Client: The target is a STAS domain-containing protein from Planctomycetaceae, possibly just one domain of it. The site is mostly helical, with a nonpolar patch bordered by polar and positively charged side chains.

The target sequence: MVENLEIFEVEVSAPNLVVVPQGSTLQFLYSNVQTESNKVLRLFDAPEIKNVIIDLSKVDYLDSIIIGSIIRLLQRARQTGGQAVFCNACENMQNILKCIKVGSLWPLFETREEAIAAINAN

The starting minibinder, 88 residues long: MNREEALDELEEKMRKELDEYYEEVKYNVEDEDDYEEVKDYIYDFFAAVVFSILVRLEDVDSAELFEIFDALWPIYEDLQNEIIEKLR

Computed backbone of the complex, before any changes:
């Protein structure tokens, strides 16, 4: 169920799920973050979905609420034995991920194509 | 902060908060939307505590950070399940 998403855009290409956060909470209502996160998480109910790629190309900042929701997705992929990665982070986003140590938990690739290639290589 | 302190802090804070939260909501949880709100609240609280813990971890490499994170997650899941079962 991916309809009515504003905070996350989702692209399904089994076994990969690409999640594209669209902006900071200053641009969206806070009340919808958990609702949209739960909709995205339910996509992992499909057994053909294994990996998640968080594409940060649309943002230069994310608050802890949205990052918390992203961690939920990354952990779900790990729980099912899949891979979880970031890509397309600008310098500011890289600094944010390093500050809260999230960038040490999951790999960050320069581009989506590099992220997909890394997942395909194992 | 070290690994043992991180796990103890999460469990202590989660148990205290969730016990209080259960008493606050137990007569007002009926349908699936209510249960979803409970799960969302519990995750939001868990996330806030985890970020506080992650910032305060000292002298951890990437492998140890993963081990700590992996140990924190089941604590949250078990406590969430405990509360959900009590509400039924």
């Amino acid at each position: 169920m991916v309809e009515n998403l504003e905070i996350f855009e989702v692209e399904v290409s089994a076994p990969n799920l690409v999640v594209v956060p669209q902006g900071s909470t200053l641009q969206f209502l806070y009340s919808n973050v958990q609702t949209e996160s739960n909709k995205v998480l339910r996509l992992f109910d499909a057994p053909e979905i294994k990996n998640v790629i968080i594409d940060l190309s649309k943002v230069d900042y994310l608050d802890s609420i949205i990052i918390g929701s992203i961690i939920r997705l990354l952990q779900r992929a790990r729980q099912t034995g899949g891979q979880a990665v970031f890509c397309n982070a600008c310098e500011n986003m890289q600094n944010i991920l390093k500050c809260i140590k999230v960038g040490s938990l999951w790999p960050l690739f320069e581009t989506r194509e590099e992220a997909i290639a890394a997942i395909n290589a194992n | 902060m070290n690994r043992e302190e991180a796990l103890d802090e999460l469990e202590e804070k989660m148990r205290k908060e969730l016990d209080e939260y259960y008493e606050e909501v137990k007569y007002n949880v009926e349908d699936e939307d209510d249960y979803e709100e409970v799960k969302d609240y519990i995750y939001d609280f868990f996330a806030a505590v985890v970020f506080s813990i992650l910032v305060r971890l000292e002298d951890v490499d990437s492998a140890e950070l993963f081990e700590i994170f992996d140990a924190l997650w089941p604590i949250y899941e078990d406590l969430q399940n405990e509360i959900i079962e009590k509400l039924r």

How do they meet?

Consultant: The structures and outcomes I describe all come from computer predictions, and real binding may differ. The binder's second helix lies against target residues including Q34, N38, G68 and I71, while its third helix meets the target's Q75, R78, L105 and W106. Each mutant is built on the running best and compared with it, beginning with this design.

Client: What does D40T do in the binder's second helix?

Consultant: D40 rests against the target's Q34 and hydrogen-bonds to N38. The mutant is a far poorer predicted binder, with no reliable placement on the target. Threonine branches near the backbone and lacks the carboxylate, so it probably cannot serve the same polar partners.

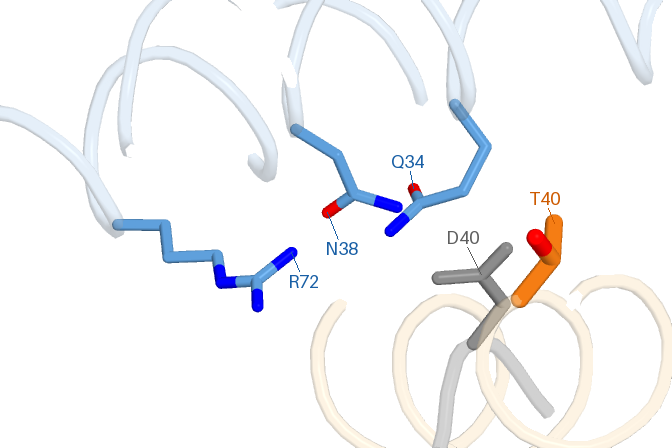
D40T beside target Q34, N38 and R72, with the old side chain gray, the new one orange and target residues blue. Here and below, any dashes link polar atoms that lie close in one sampled model; some don't hold up in repeat predictions, and the text doesn't count them.

Client: And F51W, further along that helix?

Consultant: F51 sits against the target's S64, I67, G68 and I71. Tryptophan is predicted to impair binding severely, and the arrangement of the complex becomes uncertain. Its double ring may be too bulky for this patch.

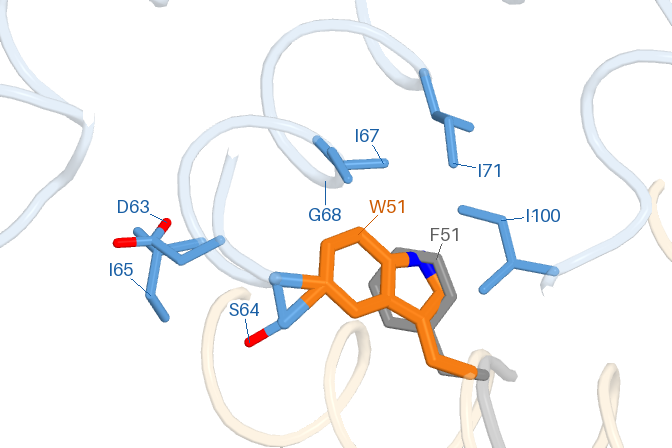
F51W with nearby target residues, including S64, I67, G68 and I71.

Client: What about L57G, in the loop that follows?

Consultant: L57 only grazes the target's K101. With glycine, the design is a much poorer predicted binder and has no dependable docking position. That light contact hardly explains the loss; perhaps glycine loosens the loop that positions the two helices.

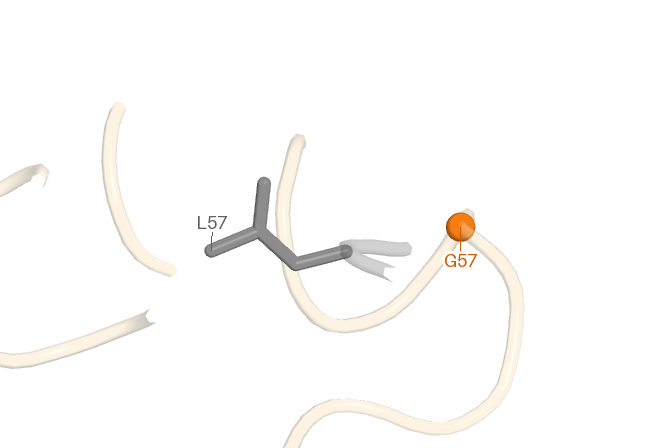
L57G, with the mutant laid onto the earlier design's pose.

Client: How does E77L fare in the third helix?

Consultant: E77 hydrogen-bonds to the target's Q79. The substitution is predicted to impair binding greatly, leaving no convincing complex. Leucine's side chain cannot make that bond and probably suits this polar spot poorly.

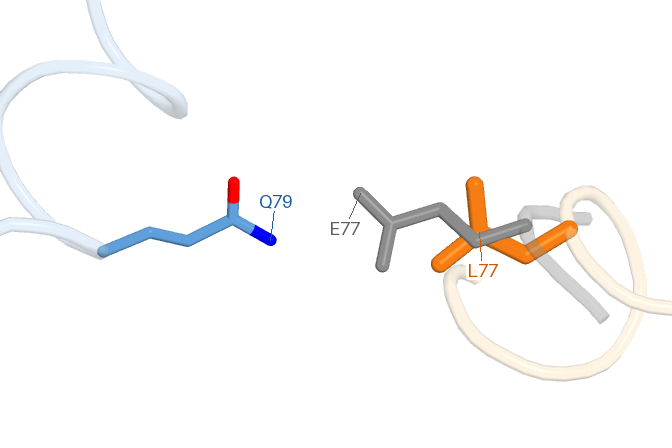
E77L beside target Q79.

Client: What happens with D40Y?

Consultant: This again replaces the aspartate that meets target Q34 and N38. The result is a far poorer predicted binder whose placement is unresolved. Since both a small and a large neutral replacement do badly, aspartate's charge and shape seem to matter.

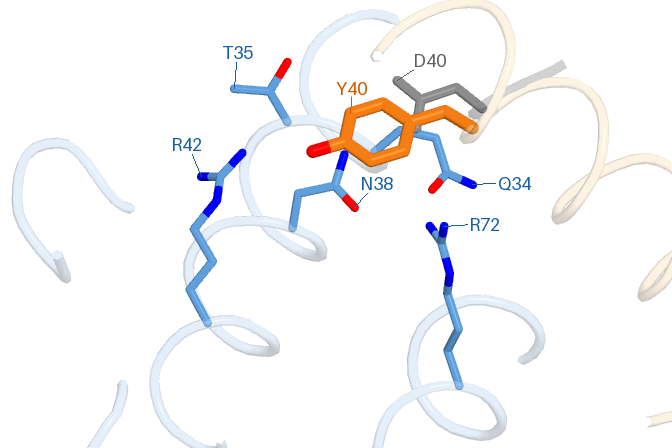
D40Y laid onto the earlier pose, near target Q34, T35, N38, R42 and R72.

Client: And F66W, in the third helix?

Consultant: F66 lies against the target's R78 and L105. Tryptophan is predicted to improve binding greatly, and this mutant becomes the running best. W66 keeps those partners, reaches target W106 and hydrogen-bonds to the backbone of L105. The ring NH, which phenylalanine lacks, and the broader surface plausibly account for the gain. Elsewhere, binder F51 picks up target I100 and binder L65 picks up S104, while binder F69 loses I71.

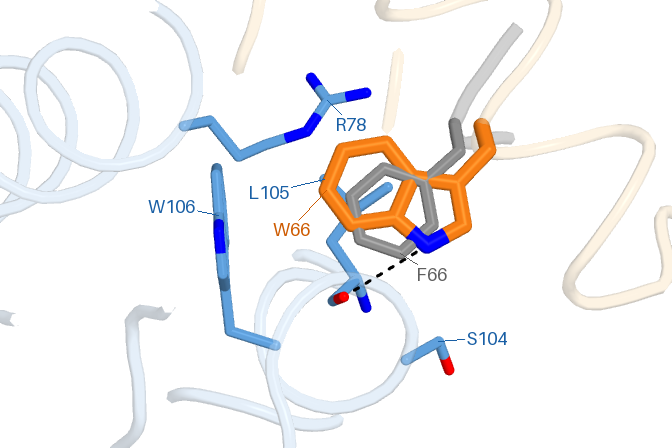
F66W with target R78, S104, L105 and W106.

Client: With W66 carried forward, what does F69L do?

Consultant: F69 now leans on the target's L105 and W106. Leucine makes a poorer predicted binder. L69 gives up that packing, its backbone hydrogen-bonds to target Q75, and the binder shifts: its Y43 gains target I65 and S69, while its D40 loses Q34, N38 and a salt bridge to R72. The aromatic ring may help seat the whole binder.

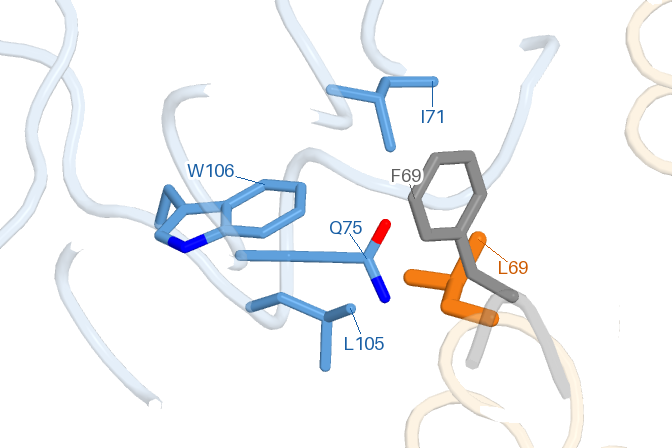
F69L with target I71, Q75, L105 and W106, the old binder laid onto the new pose.

Client: What about Y43W, in the second helix?

Consultant: Y43 rests on the target's G68 and R72 and hydrogen-bonds to the backbone of each. Predicted binding is badly impaired. W43 still touches both but makes neither bond, and binder F51 loses target I100. Tyrosine's hydroxyl appears to supply something that ring packing alone cannot.

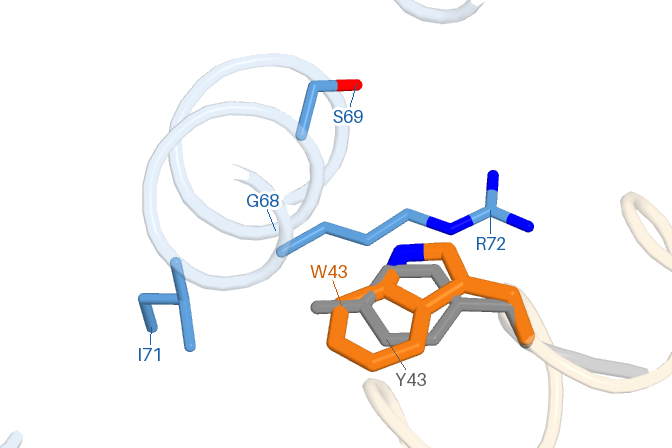
Y43W with target G68, S69, I71 and R72.

Client: How does E36Y turn out?

Consultant: In the running best, E36 just brushes the target's N38, although it formed a salt bridge with R42 in the starting design. The mutant is a much poorer predicted binder. Y36 finds no lasting partner on the target. The faint contact lost explains little, but a negative charge near R42 may still be useful.

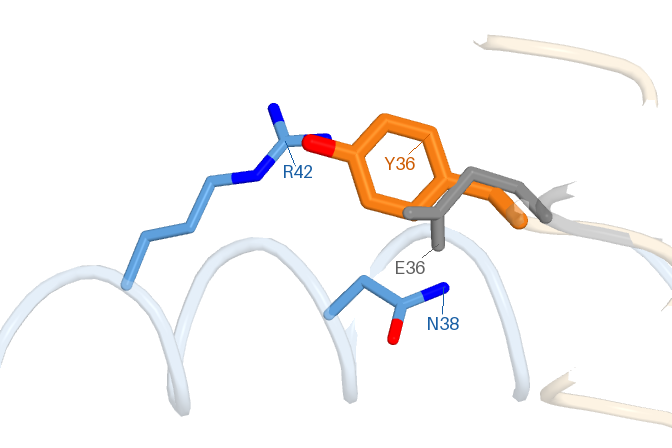
E36Y with target N38 and R42.

Client: And D44P?

Consultant: D44 hydrogen-bonds to the target's Y30 and Q34. Proline is predicted to impair binding severely, and no trustworthy arrangement emerges. It removes the carboxylate and also lacks the backbone NH that a helix uses, so lost bonds and a distorted second helix could both contribute.

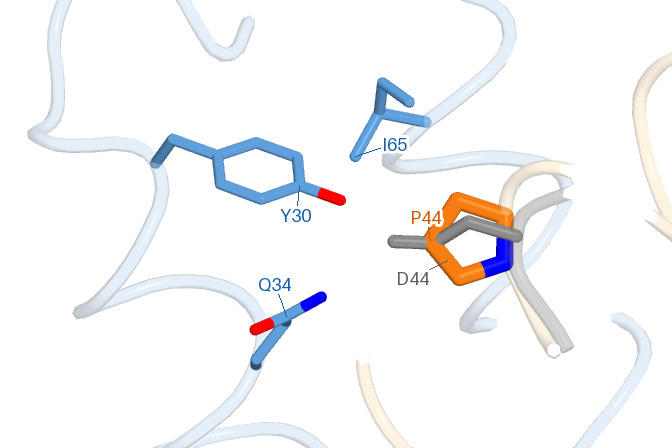
D44P laid onto the earlier pose, with target Y30, Q34 and I65.

Client: What does Y43E do?

Consultant: It replaces the tyrosine that lies on target G68 and R72 and bonds to their backbone. This is a far poorer predicted binder. E43 stays against R72 and forms salt bridges with it and target R76, while binder D40 and D44 gain bridges to R42 and R72, respectively. However, D40 loses its packing against target Q34, and binder F51 loses G68 and I71. The added charge pairs apparently cannot replace tyrosine's close fit and backbone bonds.

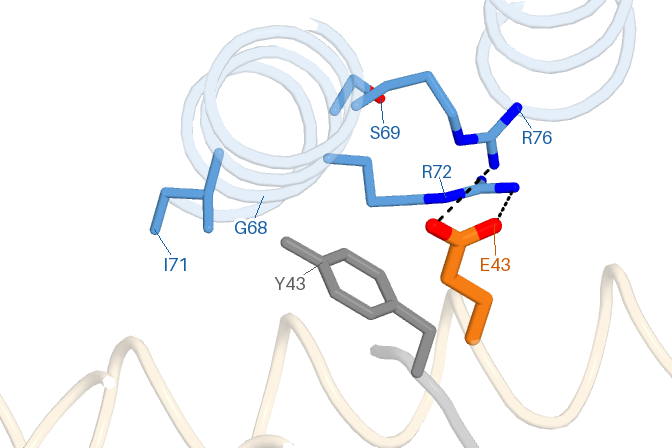
Y43E with target G68, S69, I71, R72 and R76.

Client: How about F51L?

Consultant: At this point F51 contacts the target's S64, I67, G68, I71 and I100. Leucine gives a better predicted binder and joins W66 in the running best. L51 keeps all those partners except G68, and binder F69 regains target I71. A smaller nonpolar side chain may fill the patch while letting its neighbor settle against the target.

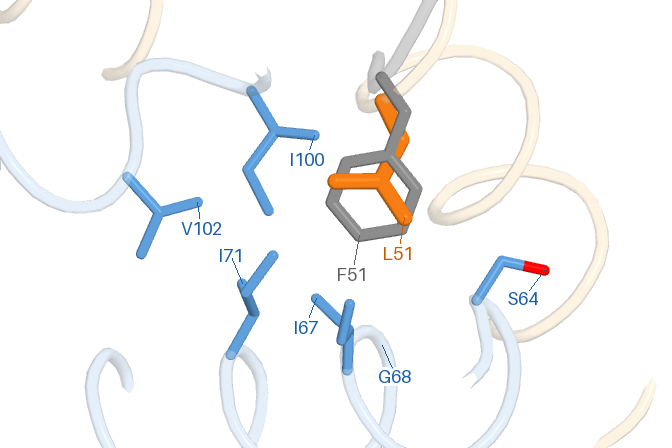
F51L with target S64, I67, G68, I71, I100 and V102.

Client: And L51K from there?

Consultant: L51 nestles among target S64, I67, I71 and I100. Lysine is predicted to impair binding greatly, with no clear docking position. The likely cost is burying a charge among isoleucines.

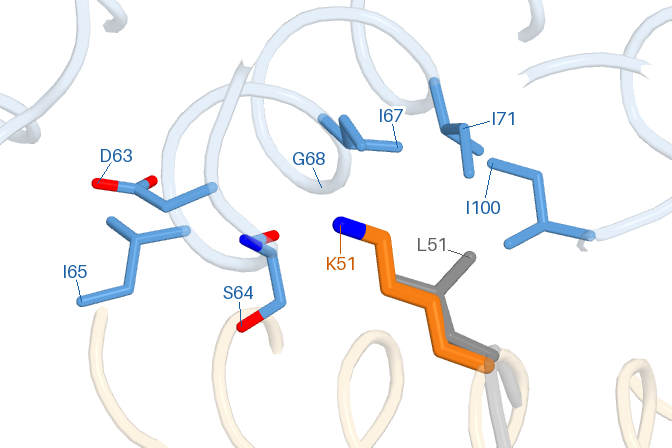
L51K laid onto the earlier pose, with target residues including S64, I67, I71 and I100.

Client: What happens with E36F?

Consultant: In this running best, E36 hydrogen-bonds to the target's N38 and forms a salt bridge with R42. Phenylalanine yields a much poorer predicted binder that cannot be placed with confidence. It can make neither interaction, which, alongside E36Y, suggests that an acid suits this position better than an aromatic ring.

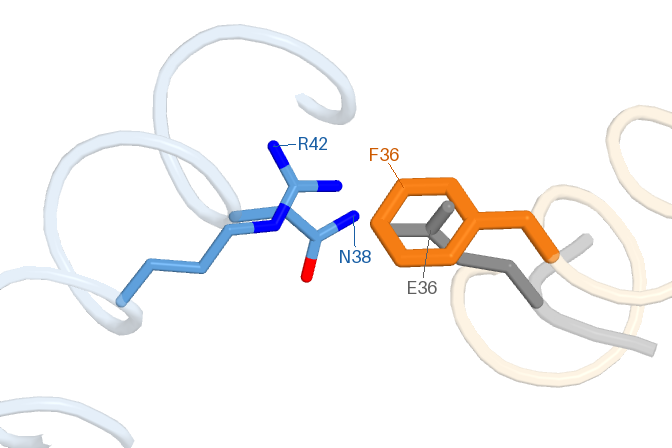
E36F with target N38 and R42.

Client: What about L51G?

Consultant: That removes the side chain touching target S64, I67, I71 and I100. Predicted binding is severely impaired, and the complex is ill defined. Glycine probably leaves a gap and makes the helix less stable. Together, the substitutions here point to a preference for moderate nonpolar bulk.

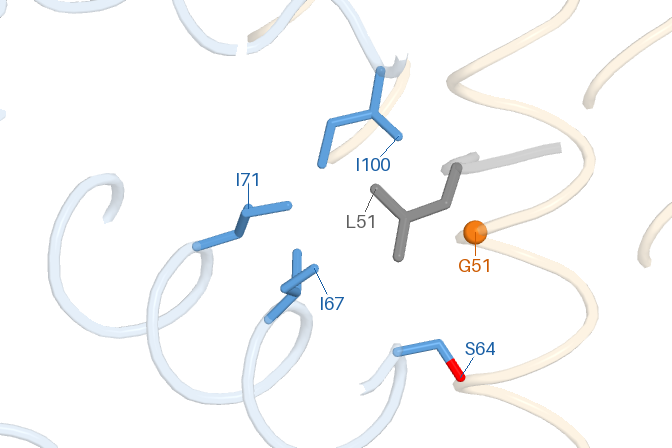
L51G with target S64, I67, I71 and I100.

Client: How does Y76E fare in the third helix?

Consultant: Y76 makes only glancing contact with the target's R72. The mutant is a poorer predicted binder. E76 forms no persistent contact, despite that arginine's opposite charge. Binder E36 loses target N38 and R42, and binder D40 loses its bond to N38, though binder L54 gains packing against K101. The effect may be indirect, through how the helices sit.

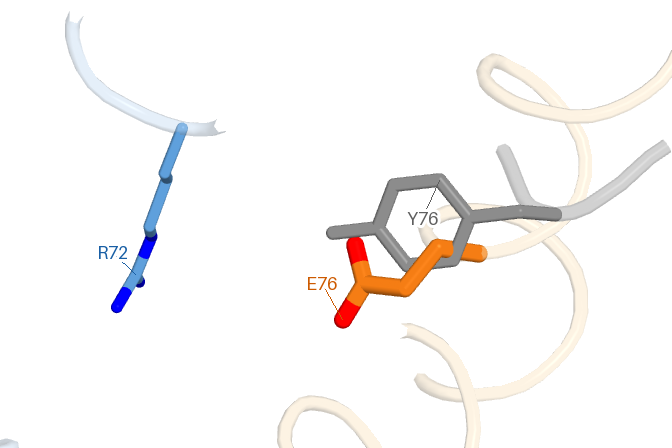
Y76E with target R72.

Client: And W66R?

Consultant: Here W66 rests against target R78, L105 and W106, though its bond to the L105 backbone is absent in this structure. Predicted binding is about unchanged, so W66 stays. R66 lies against R78 and L105 and hydrogen-bonds to the L105 backbone, while bringing a positive charge close to R78. Arginine and tryptophan both offer a large side chain with a hydrogen-bond donor, which may matter more here than aromaticity.

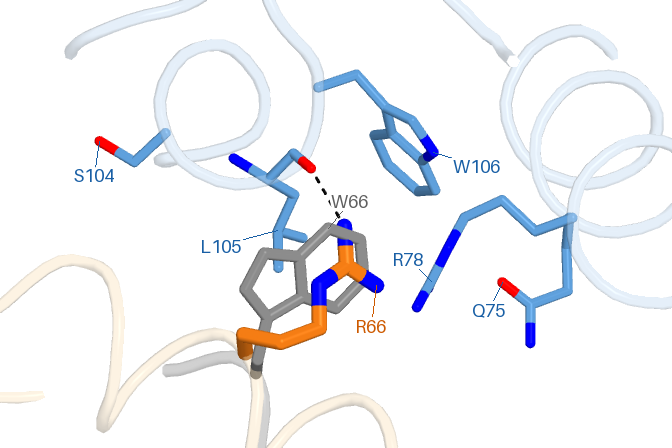
W66R with target Q75, R78, S104, L105 and W106.

Client: What does V50L do in the second helix?

Consultant: V50 has no consistent contact with the target. Leucine is predicted to improve binding, and the mutant becomes the running best. L50 only skims target I71, so the contacts do not really explain the gain. Leucine favors helices more than valine does and may steady this stretch.

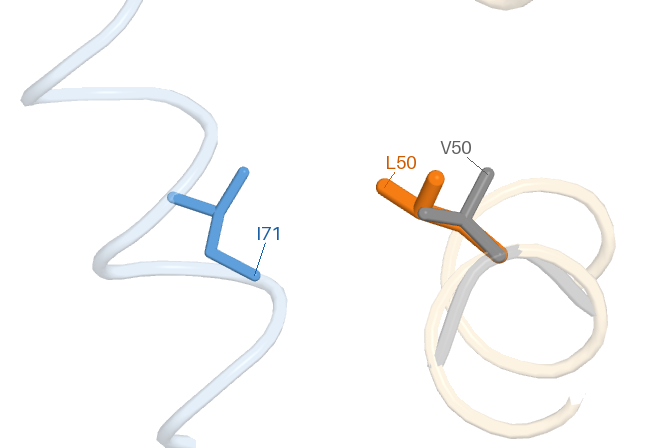
V50L with target I71.

Client: Which design comes out best overall?

Consultant: The one carrying F66W, F51L and V50L, a far better predicted binder than the start, with a confidently modelled interface.

Its sequence: MNREEALDELEEKMRKELDEYYEEVKYNVEDEDDYEEVKDYIYDFFAAVLLSILVRLEDVDSAELWEIFDALWPIYEDLQNEIIEKLR

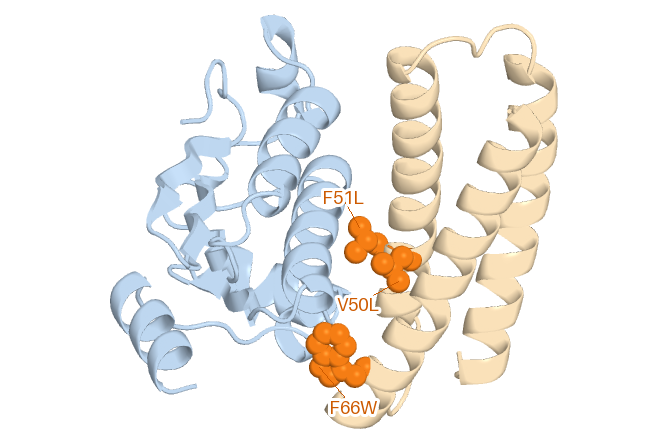
The whole final complex, with the target pale blue, the binder pale orange and the side chains of L50, L51 and W66 as orange spheres.

Client: So what does this target want from a binder?

Consultant: The predictions favor a closely fitted nonpolar center. Binder position 51 does best with leucine against the target's I67, I71 and I100, with another leucine beside it at 50. Binder F69 suits the surface formed by target I71, L105 and W106 better than leucine does.

They also favor side chains that both pack and hydrogen-bond to the target's backbone: tyrosine at binder position 43 for G68 and R72, and tryptophan at 66 for L105, where arginine does about as well. Around that center, they favor the binder's acids E36, D40, D44 and E77, facing the target's Q34, N38, R42, R72 and Q79.

The substitutions to avoid, on these predictions, are tryptophan, lysine or glycine at binder position 51, proline at 44, glycine at loop position 57, and the neutral replacements tried for those acids. Adding glutamate near the target's arginines is no shortcut either, since at binder positions 43 and 76 tyrosine gives the better predicted binder.